Designing a nanobody against ribosomal protein bS6

The target is small ribosomal subunit protein bS6 from an Opitutae bacterium: MSKRNYKATMVLDPRGNEGGSDEFISQMSDVIRSVDGEVKKVENLGPQDFARKSSSNLSNGVYFQFDIEADPMLPSRLLEKLSLEKKLDRIVVERL

The starting nanobody, numbered sequentially like the target: EVQLVESGGGLVEAGGSLRLSCVASGLTSNISELAWFRQVPGQEREFVSHIDALTGKPYYADSVKGRFTISRDNAKNAMYLQMNELKPDDTAVYYCAARQLYQLSPRVWVLQYFWGQGTQVTVSS

Structure prediction before any mutation:
């Protein structure tokens, strides 16, 4: 089965991140691995104000990017697993 | 496309009650969560309560647990927040939100919140 490369960008509400960035990265890496993803790289991009003209017009948050190698089912499995994670304002998964 | 409209806000004395309503349109079957947030001007949004779109299980922030009750009427595409024992600290604009999973393109998947315009709740002491 062919492996694919993905970039997952996670936007975290800063008020809900009491454990800090290292704890969040560890937690999310474990989730990615639980859906058979291999974490190749993680970047903490810090506070960003990139998102605009969406329905909310509000995007203050802490941005993290994960480079993932996995089979083609990764995006659906990961997003379903994270669907109730209240700390996450937005997750974008892109196949590279 | 997705529209969320809140109503039921207003002015109430401390100890009083209000019931907020949120009517949704344009939602898809891929909604994972319906929620209430609130915001005091100059502060970040605060989670209040949510209800799982599939199971109907409610969750509450500690600050409102025991005083607020979230419910849903799927036939009317509506969500409600019953707010009892209101305190001045509950004063805020309350927002209805829906969390939606969708695919933006064949290579891009997105999970994010969509928001209503808000309804003002003011609790006088």
């Amino acid at each position: 089965m062919s492996k694919r490369n993905y970039k997952a960008t996670m936007v975290l509400d800063p008020r809900g991140n009491e454990g800090g960035s290292d704890e969040f990265i560890s937690q999310m890496s474990d989730v990615i691995r639980s859906v058979d993803g291999e974490v190749k790289k993680v970047e903490n991009l810090g506070p960003q104000d990139f998102a605009r003209k969406s329905s909310s017009n509000l995007s203050n948050g802490v941005y993290f990017q994960f480079d993932i190698e996995a089979d083609p089912m990764l995006p659906s499995r990961l997003l379903e697993k994270l669907s109730l994670e209240k700390k996450l304002d937005r997750i974008v998964v892109e196949r590279l | 496309e997705v529209q969320l409209v809140e109503s039921g806000g207003g002015l109430v004395e401390a100890g009083g009650s209000l019931r907020l309503s949120c009517v949704a349109s344009g939602l898809t079957s891929n909604i994972s969560e319906l929620a209430w947030f609130r915001q005091v001007p100059g502060q970040e949004r605060e989670f209040v309560s949510h209800i799982d779109a599939l199971t109907g299980k409610p969750y509450y922030a500690d600050s409102v647990k025991g005083r607020f009750t979230i419910s849903r009427d799927n036939a009317k595409n509506a969500m409600y927040l019953q707010m009892n024992e209101l305190k001045p600290d509950d004063t805020a604009v309350y927002y209805c939100a829906a969390r939606q999973l969708y695919q933006l393109s064949p290579r891009v998947w997105v999970l994010q919140y969509f928001w209503g315009q808000g309804t003002q709740v003011t609790v006088s002491s």

All structures and binding outcomes here are computational predictions, and none has been measured.

What happens when the nanobody's CDR3 changes from V to I at position 108?

Prediction: affinity is higher, and this design becomes the baseline. Both side chains rest against target E94, while framework W115 loses contact with target S56. Isoleucine may fit more snugly with its extra carbon, though no new contact explains the gain.

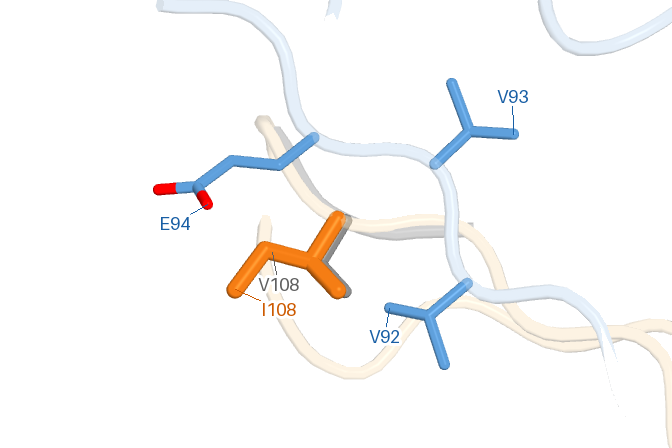
V to I at position 108 beside target V92, V93 and E94, with the old side chain gray, the new orange and the target blue. These views use one predicted model apiece and draw its polar contacts as dashes; the text goes by what most predictions agree on, which may be fewer bonds.

What about D to E at position 52, R to Y at 107 and Q to L at 112?

Prediction: affinity is far lower, with no reliable binding mode. In the baseline, CDR2's D52 only grazes target L84. In CDR3, R107 pairs its backbone with target R95 and Q112 lies against target R90. Disturbing those two contacts could be the cause.

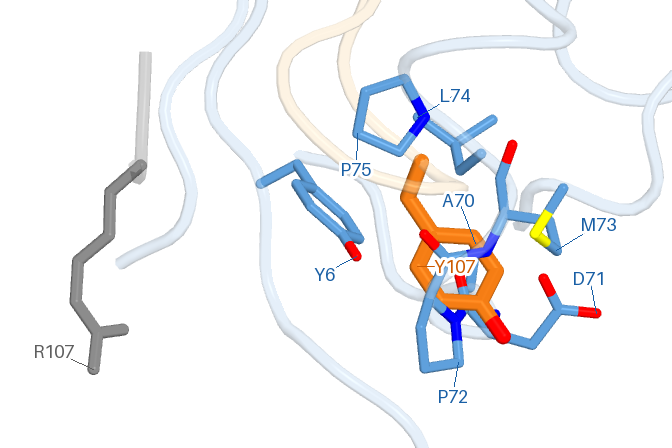
R to Y at position 107, overlaid on the baseline pose near target Y6 and A70 through P75.

How does the baseline respond to R to S at position 107, V to E at 110 and L to P at 111?

Prediction: far lower affinity, and the complex cannot be placed confidently. Binder V110 normally touches target V92, while L111 nestles among target L79, L82, S83 and I91 and pairs backbones with I91. Glutamate puts charge on a greasy contact, and proline cannot donate a backbone hydrogen bond, so either could contribute.

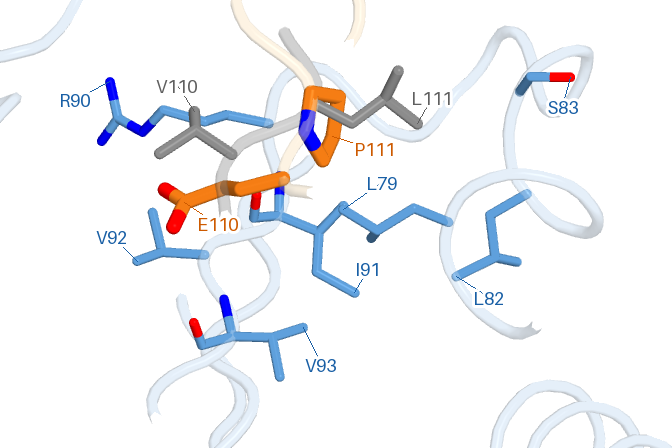
L to P at position 111 and V to E at 110, overlaid on the baseline pose near target L79, L82, I91 and V92.

What if the mutations are L to M at position 101, R to I at 107 and L to G at 111?

Prediction: affinity falls far below the baseline, without a dependable pose. Methionine could plausibly replace CDR3's L101 against target L79, but glycine leaves nothing to fill L111's hydrophobic site. The simultaneous loss of R107 prevents assigning blame.

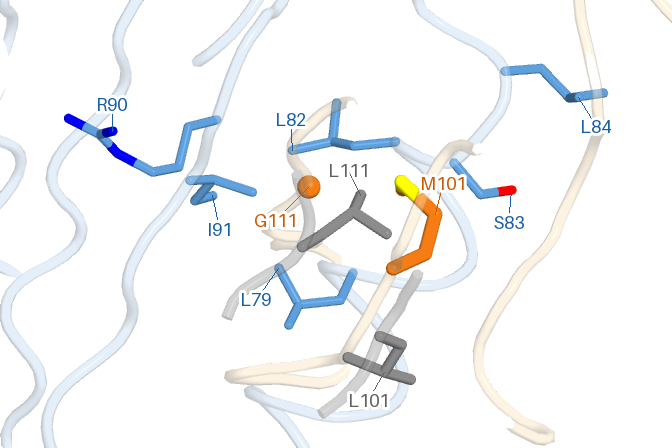
L to G at position 111 and L to M at 101, overlaid on the baseline pose near target L79, L82 and I91.

What comes of H to Y at position 50, Y to F at 102 and Y to V at 113?

Prediction: affinity is lower. CDR2's H50 hydrogen-bonds to target K86, whereas tyrosine sits against target L84, and the pose shifts. In CDR3, position 102 has no stable contact either way, and V113 keeps the backbone bond to target D89. Losing the bond to K86 may matter.

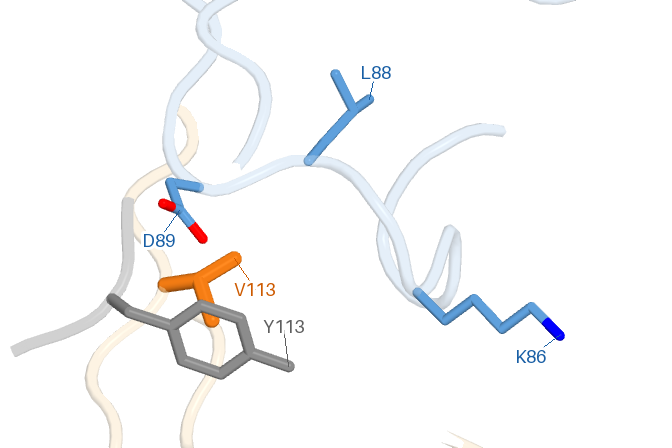
Y to V at position 113, with target K86, L88 and D89.

And Y to F at position 113 alone?

Prediction: this design has lower affinity. Without the hydroxyl, the ring keeps its backbone bond to target D89 and adds packing against target S83, L84, L88, D89 and I91. Framework E44 also gains a salt bridge to target K86. These added contacts do not explain the decline.

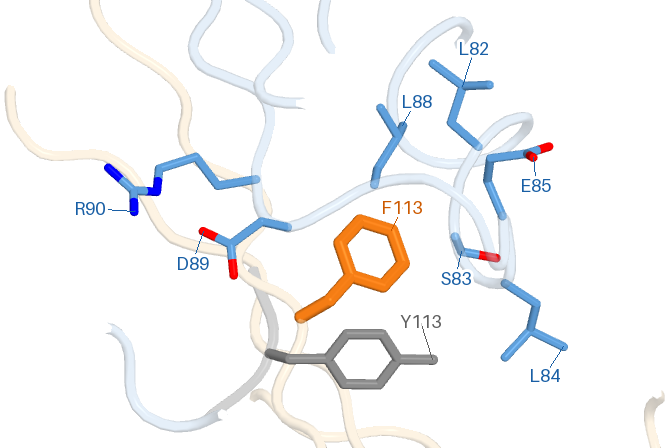
Y to F at position 113, with target S83, L84, L88 and D89.

What if Y to F at position 113 comes with E to I at 33 and Q to R at 103?

Prediction: affinity is about unchanged, so the baseline stays. CDR1's E33 gives up a salt bridge to target K86, and isoleucine merely brushes target S83. Binder E44 bridges to K86 instead, perhaps compensating. F113 touches target S83, L84 and D89, while position 103 makes no lasting contact.

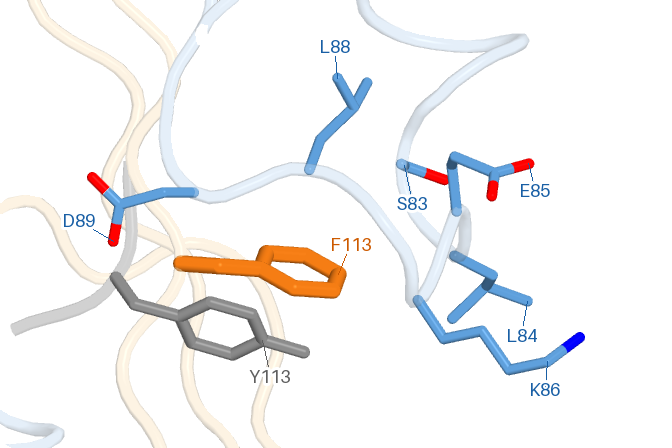
Y to F at position 113, with target S83 through K86, L88 and D89.

How do L to V at position 101, V to P at 110 and Y to V at 113 fare?

Prediction: affinity is far lower, and no convincing pose emerges. Valine shortens the side chain that reaches target L79, and proline may distort the stretch running along target V92. V113 appeared earlier in a design that still docked, which points toward the other two mutations.

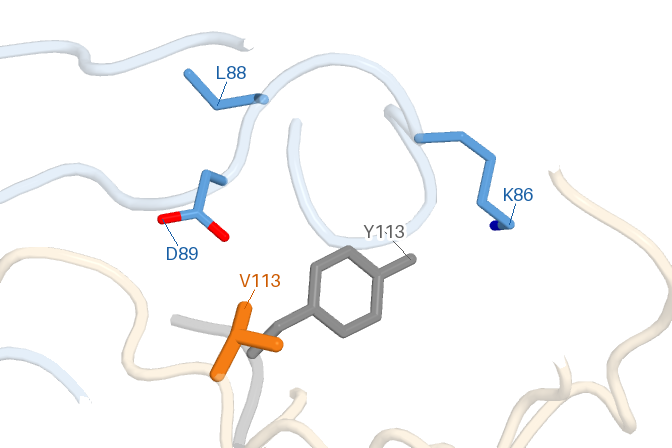
Y to V at position 113, overlaid on the baseline pose near target K86, L88 and D89.

What does L to Y at position 104 do?

Prediction: it leaves affinity lower. Neither residue at this CDR3 position touches the target consistently, so the contacts offer no explanation.

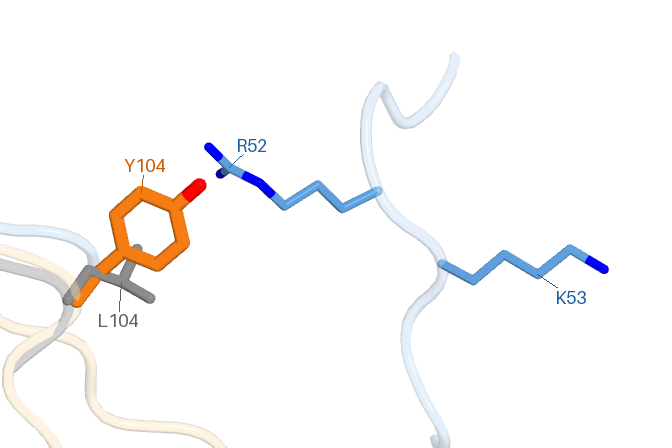
L to Y at position 104, with target R52 and K53.

What about R to G at position 107, L to F at 111 and Y to I at 113?

Prediction: affinity ends up far lower, with the pose uncertain. These positions normally pair backbones with target R95, I91 and D89. Glycine may loosen that pairing, and phenylalanine may be too bulky beside target L79 and L82.

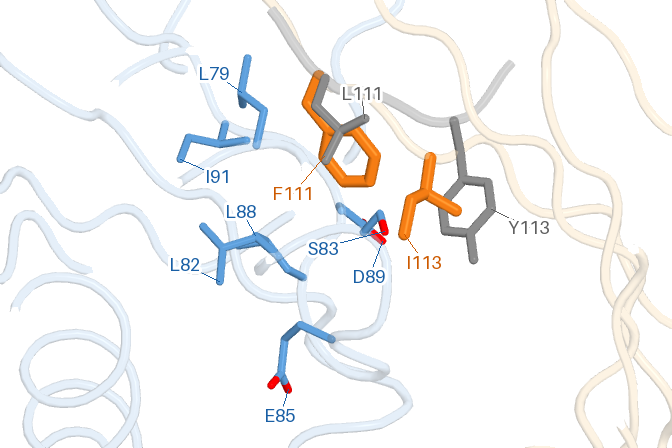
L to F at position 111 and Y to I at 113, with target L79, L82, D89 and I91.

What follows from S to K at position 32, E to I at 33 and L to R at 101?

Prediction: affinity is higher, and all three carry into the new baseline. CDR1's S32 only skimmed target S83, whereas lysine rests on it and forms a salt bridge with target E80. R101 keeps the contact with target L79, also bridges to E80 and hydrogen-bonds to the backbone of target S76. I33 loses the bridge to target K86 but still touches target L84. Positive charge around E80 is a plausible source of the gain.

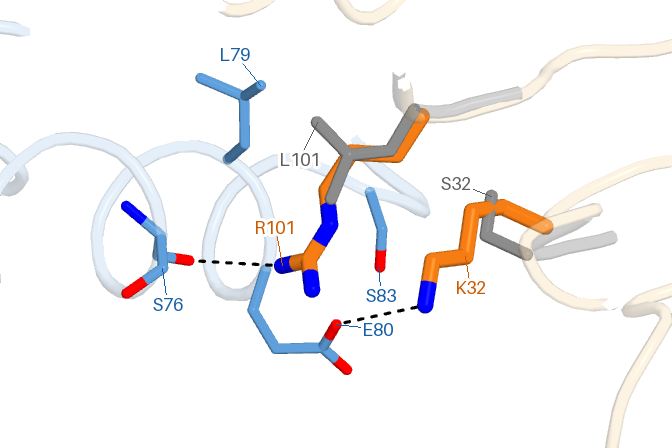
L to R at position 101 and S to K at 32, with target S76, L79, E80 and S83.

How does this baseline take D to R at position 52, K to S at 57 and Y to F at 113?

Prediction: higher affinity, making this the baseline. R52 lies against target L84 as aspartate did, and CDR2 position 57 has no regular contact before or after. Y113 had scarcely reached target D89, but F113 pairs backbones with it and touches target K86, to which binder H50 regains its hydrogen bond. Since F113 alone was unfavorable earlier, context or the accompanying mutations probably matter.

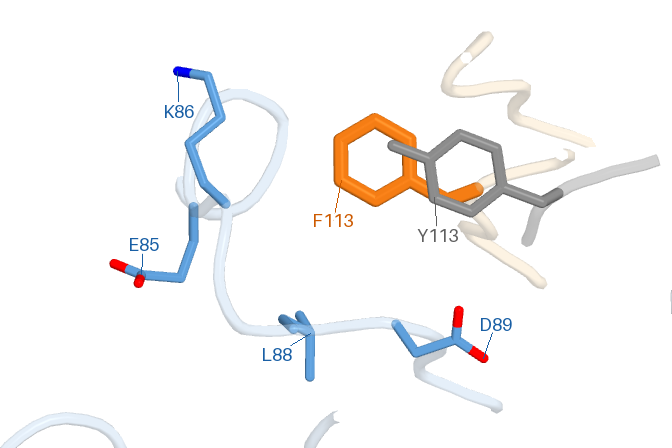
Y to F at position 113, with target E85, K86, L88 and D89.

What happens with N to G at position 30, L to A at 54 and R to N at 99?

Prediction: affinity is lower. Positions 30 and 54 make no persistent contact. CDR3's R99, however, hydrogen-bonds to the backbones of target S83, E85 and L88, and the shorter asparagine reaches only S83. Binder K32 also loses its bridge to target E80, and new contacts elsewhere apparently fail to compensate.

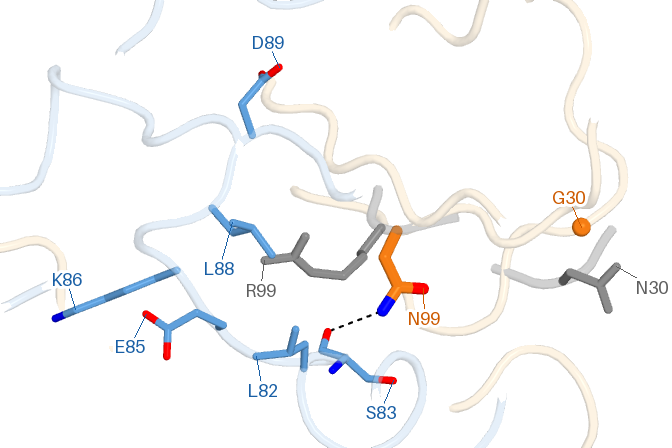
R to N at position 99 and N to G at 30, with target S83, E85 and L88.

What is the effect of Q to K at position 100?

Prediction: affinity stays about level, and the mutation is not kept. Neither side chain engages the target steadily, although binder R107 loses a hydrogen bond to the backbone of target R95.

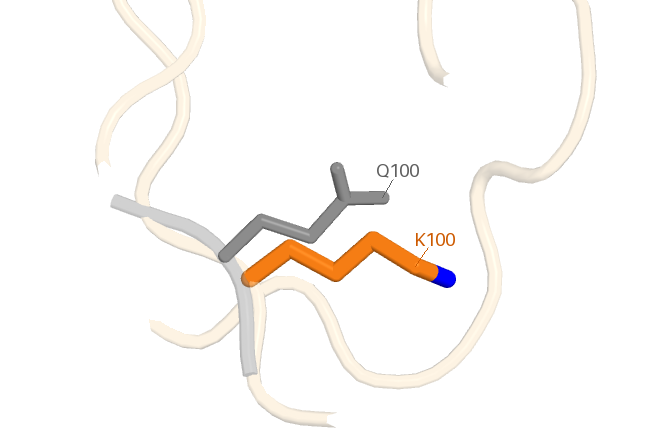
Q to K at position 100, with no target residue close enough to draw.

What about R to L at position 99, R to Q at 101 and I to T at 108?

Prediction: lower affinity. Leucine still touches target S83 but cannot make R99's side-chain hydrogen bonds. Q101 keeps target L79 but loses S76, and T108 only grazes target E94 and its neighbors. The pose shifts, and binder F47 and H50 lose contacts with target K86.

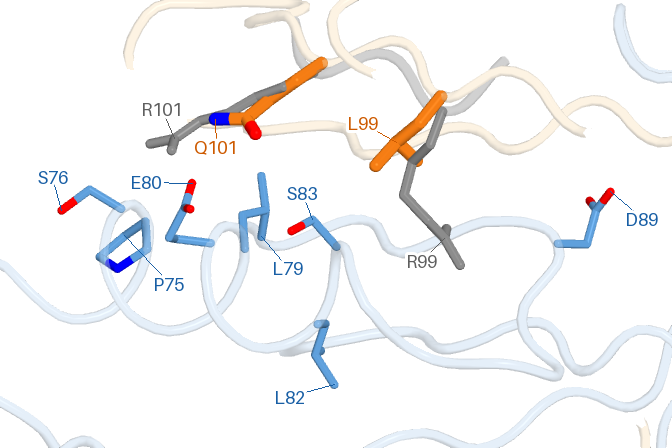
R to L at position 99 and R to Q at 101, with target S76, L79, E80 and S83.

What does P to Y at position 106 change?

Prediction: affinity is much the same, and the baseline stands. In CDR3, tyrosine leans on target R95, which proline hardly reached, but the extra contact brings no clear benefit.

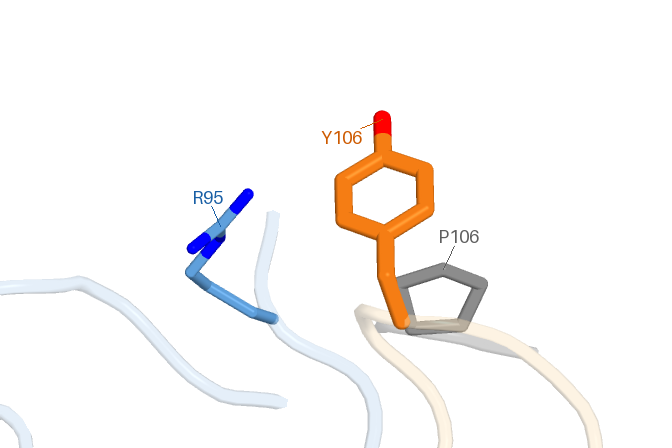
P to Y at position 106, with target R95.

The best design combines K32, I33, R52, S57, R101, I108 and F113, and its predicted affinity is far higher than the starting nanobody's: EVQLVESGGGLVEAGGSLRLSCVASGLTSNIKILAWFRQVPGQEREFVSHIRALTGSPYYADSVKGRFTISRDNAKNAMYLQMNELKPDDTAVYYCAARQRYQLSPRIWVLQFFWGQGTQVTVSS

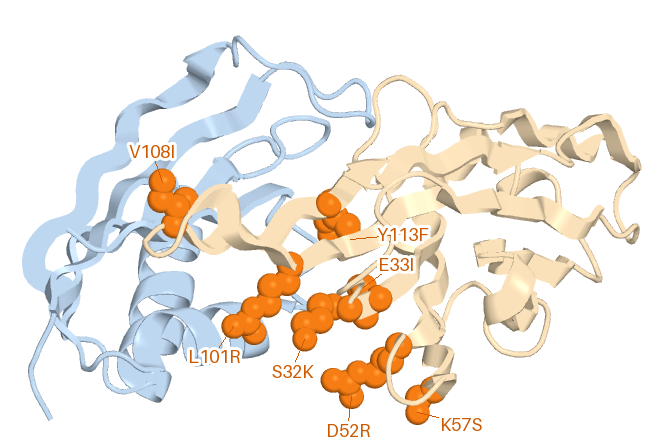
The final complex, with the target pale blue, the nanobody pale orange and mutated side chains as orange spheres.

The predictions favor a CDR3 that runs along the target's D89 to R95 strand, pairing backbones through binder positions 107, 109, 111 and 113. They favor hydrophobic side chains there: isoleucine at 108 against target E94, W109 against target P75 and V93, V110 against target V92, and L111 against target L79, L82 and I91.

Nearby, the models favor arginine at binder position 99 for the target's S83 to L88 backbone, H50 for target K86, and long, positive side chains at 32 and 101 near target E80, although only K32 keeps that salt bridge in the final model. Phenylalanine at 113 appears to depend on context.

The predictions argue against replacing R99 or putting proline or glycine in the paired CDR3 stretch. Every design that changed binder position 107, 110 or 111 had far lower predicted affinity, though each carried several mutations, so no single substitution can be blamed.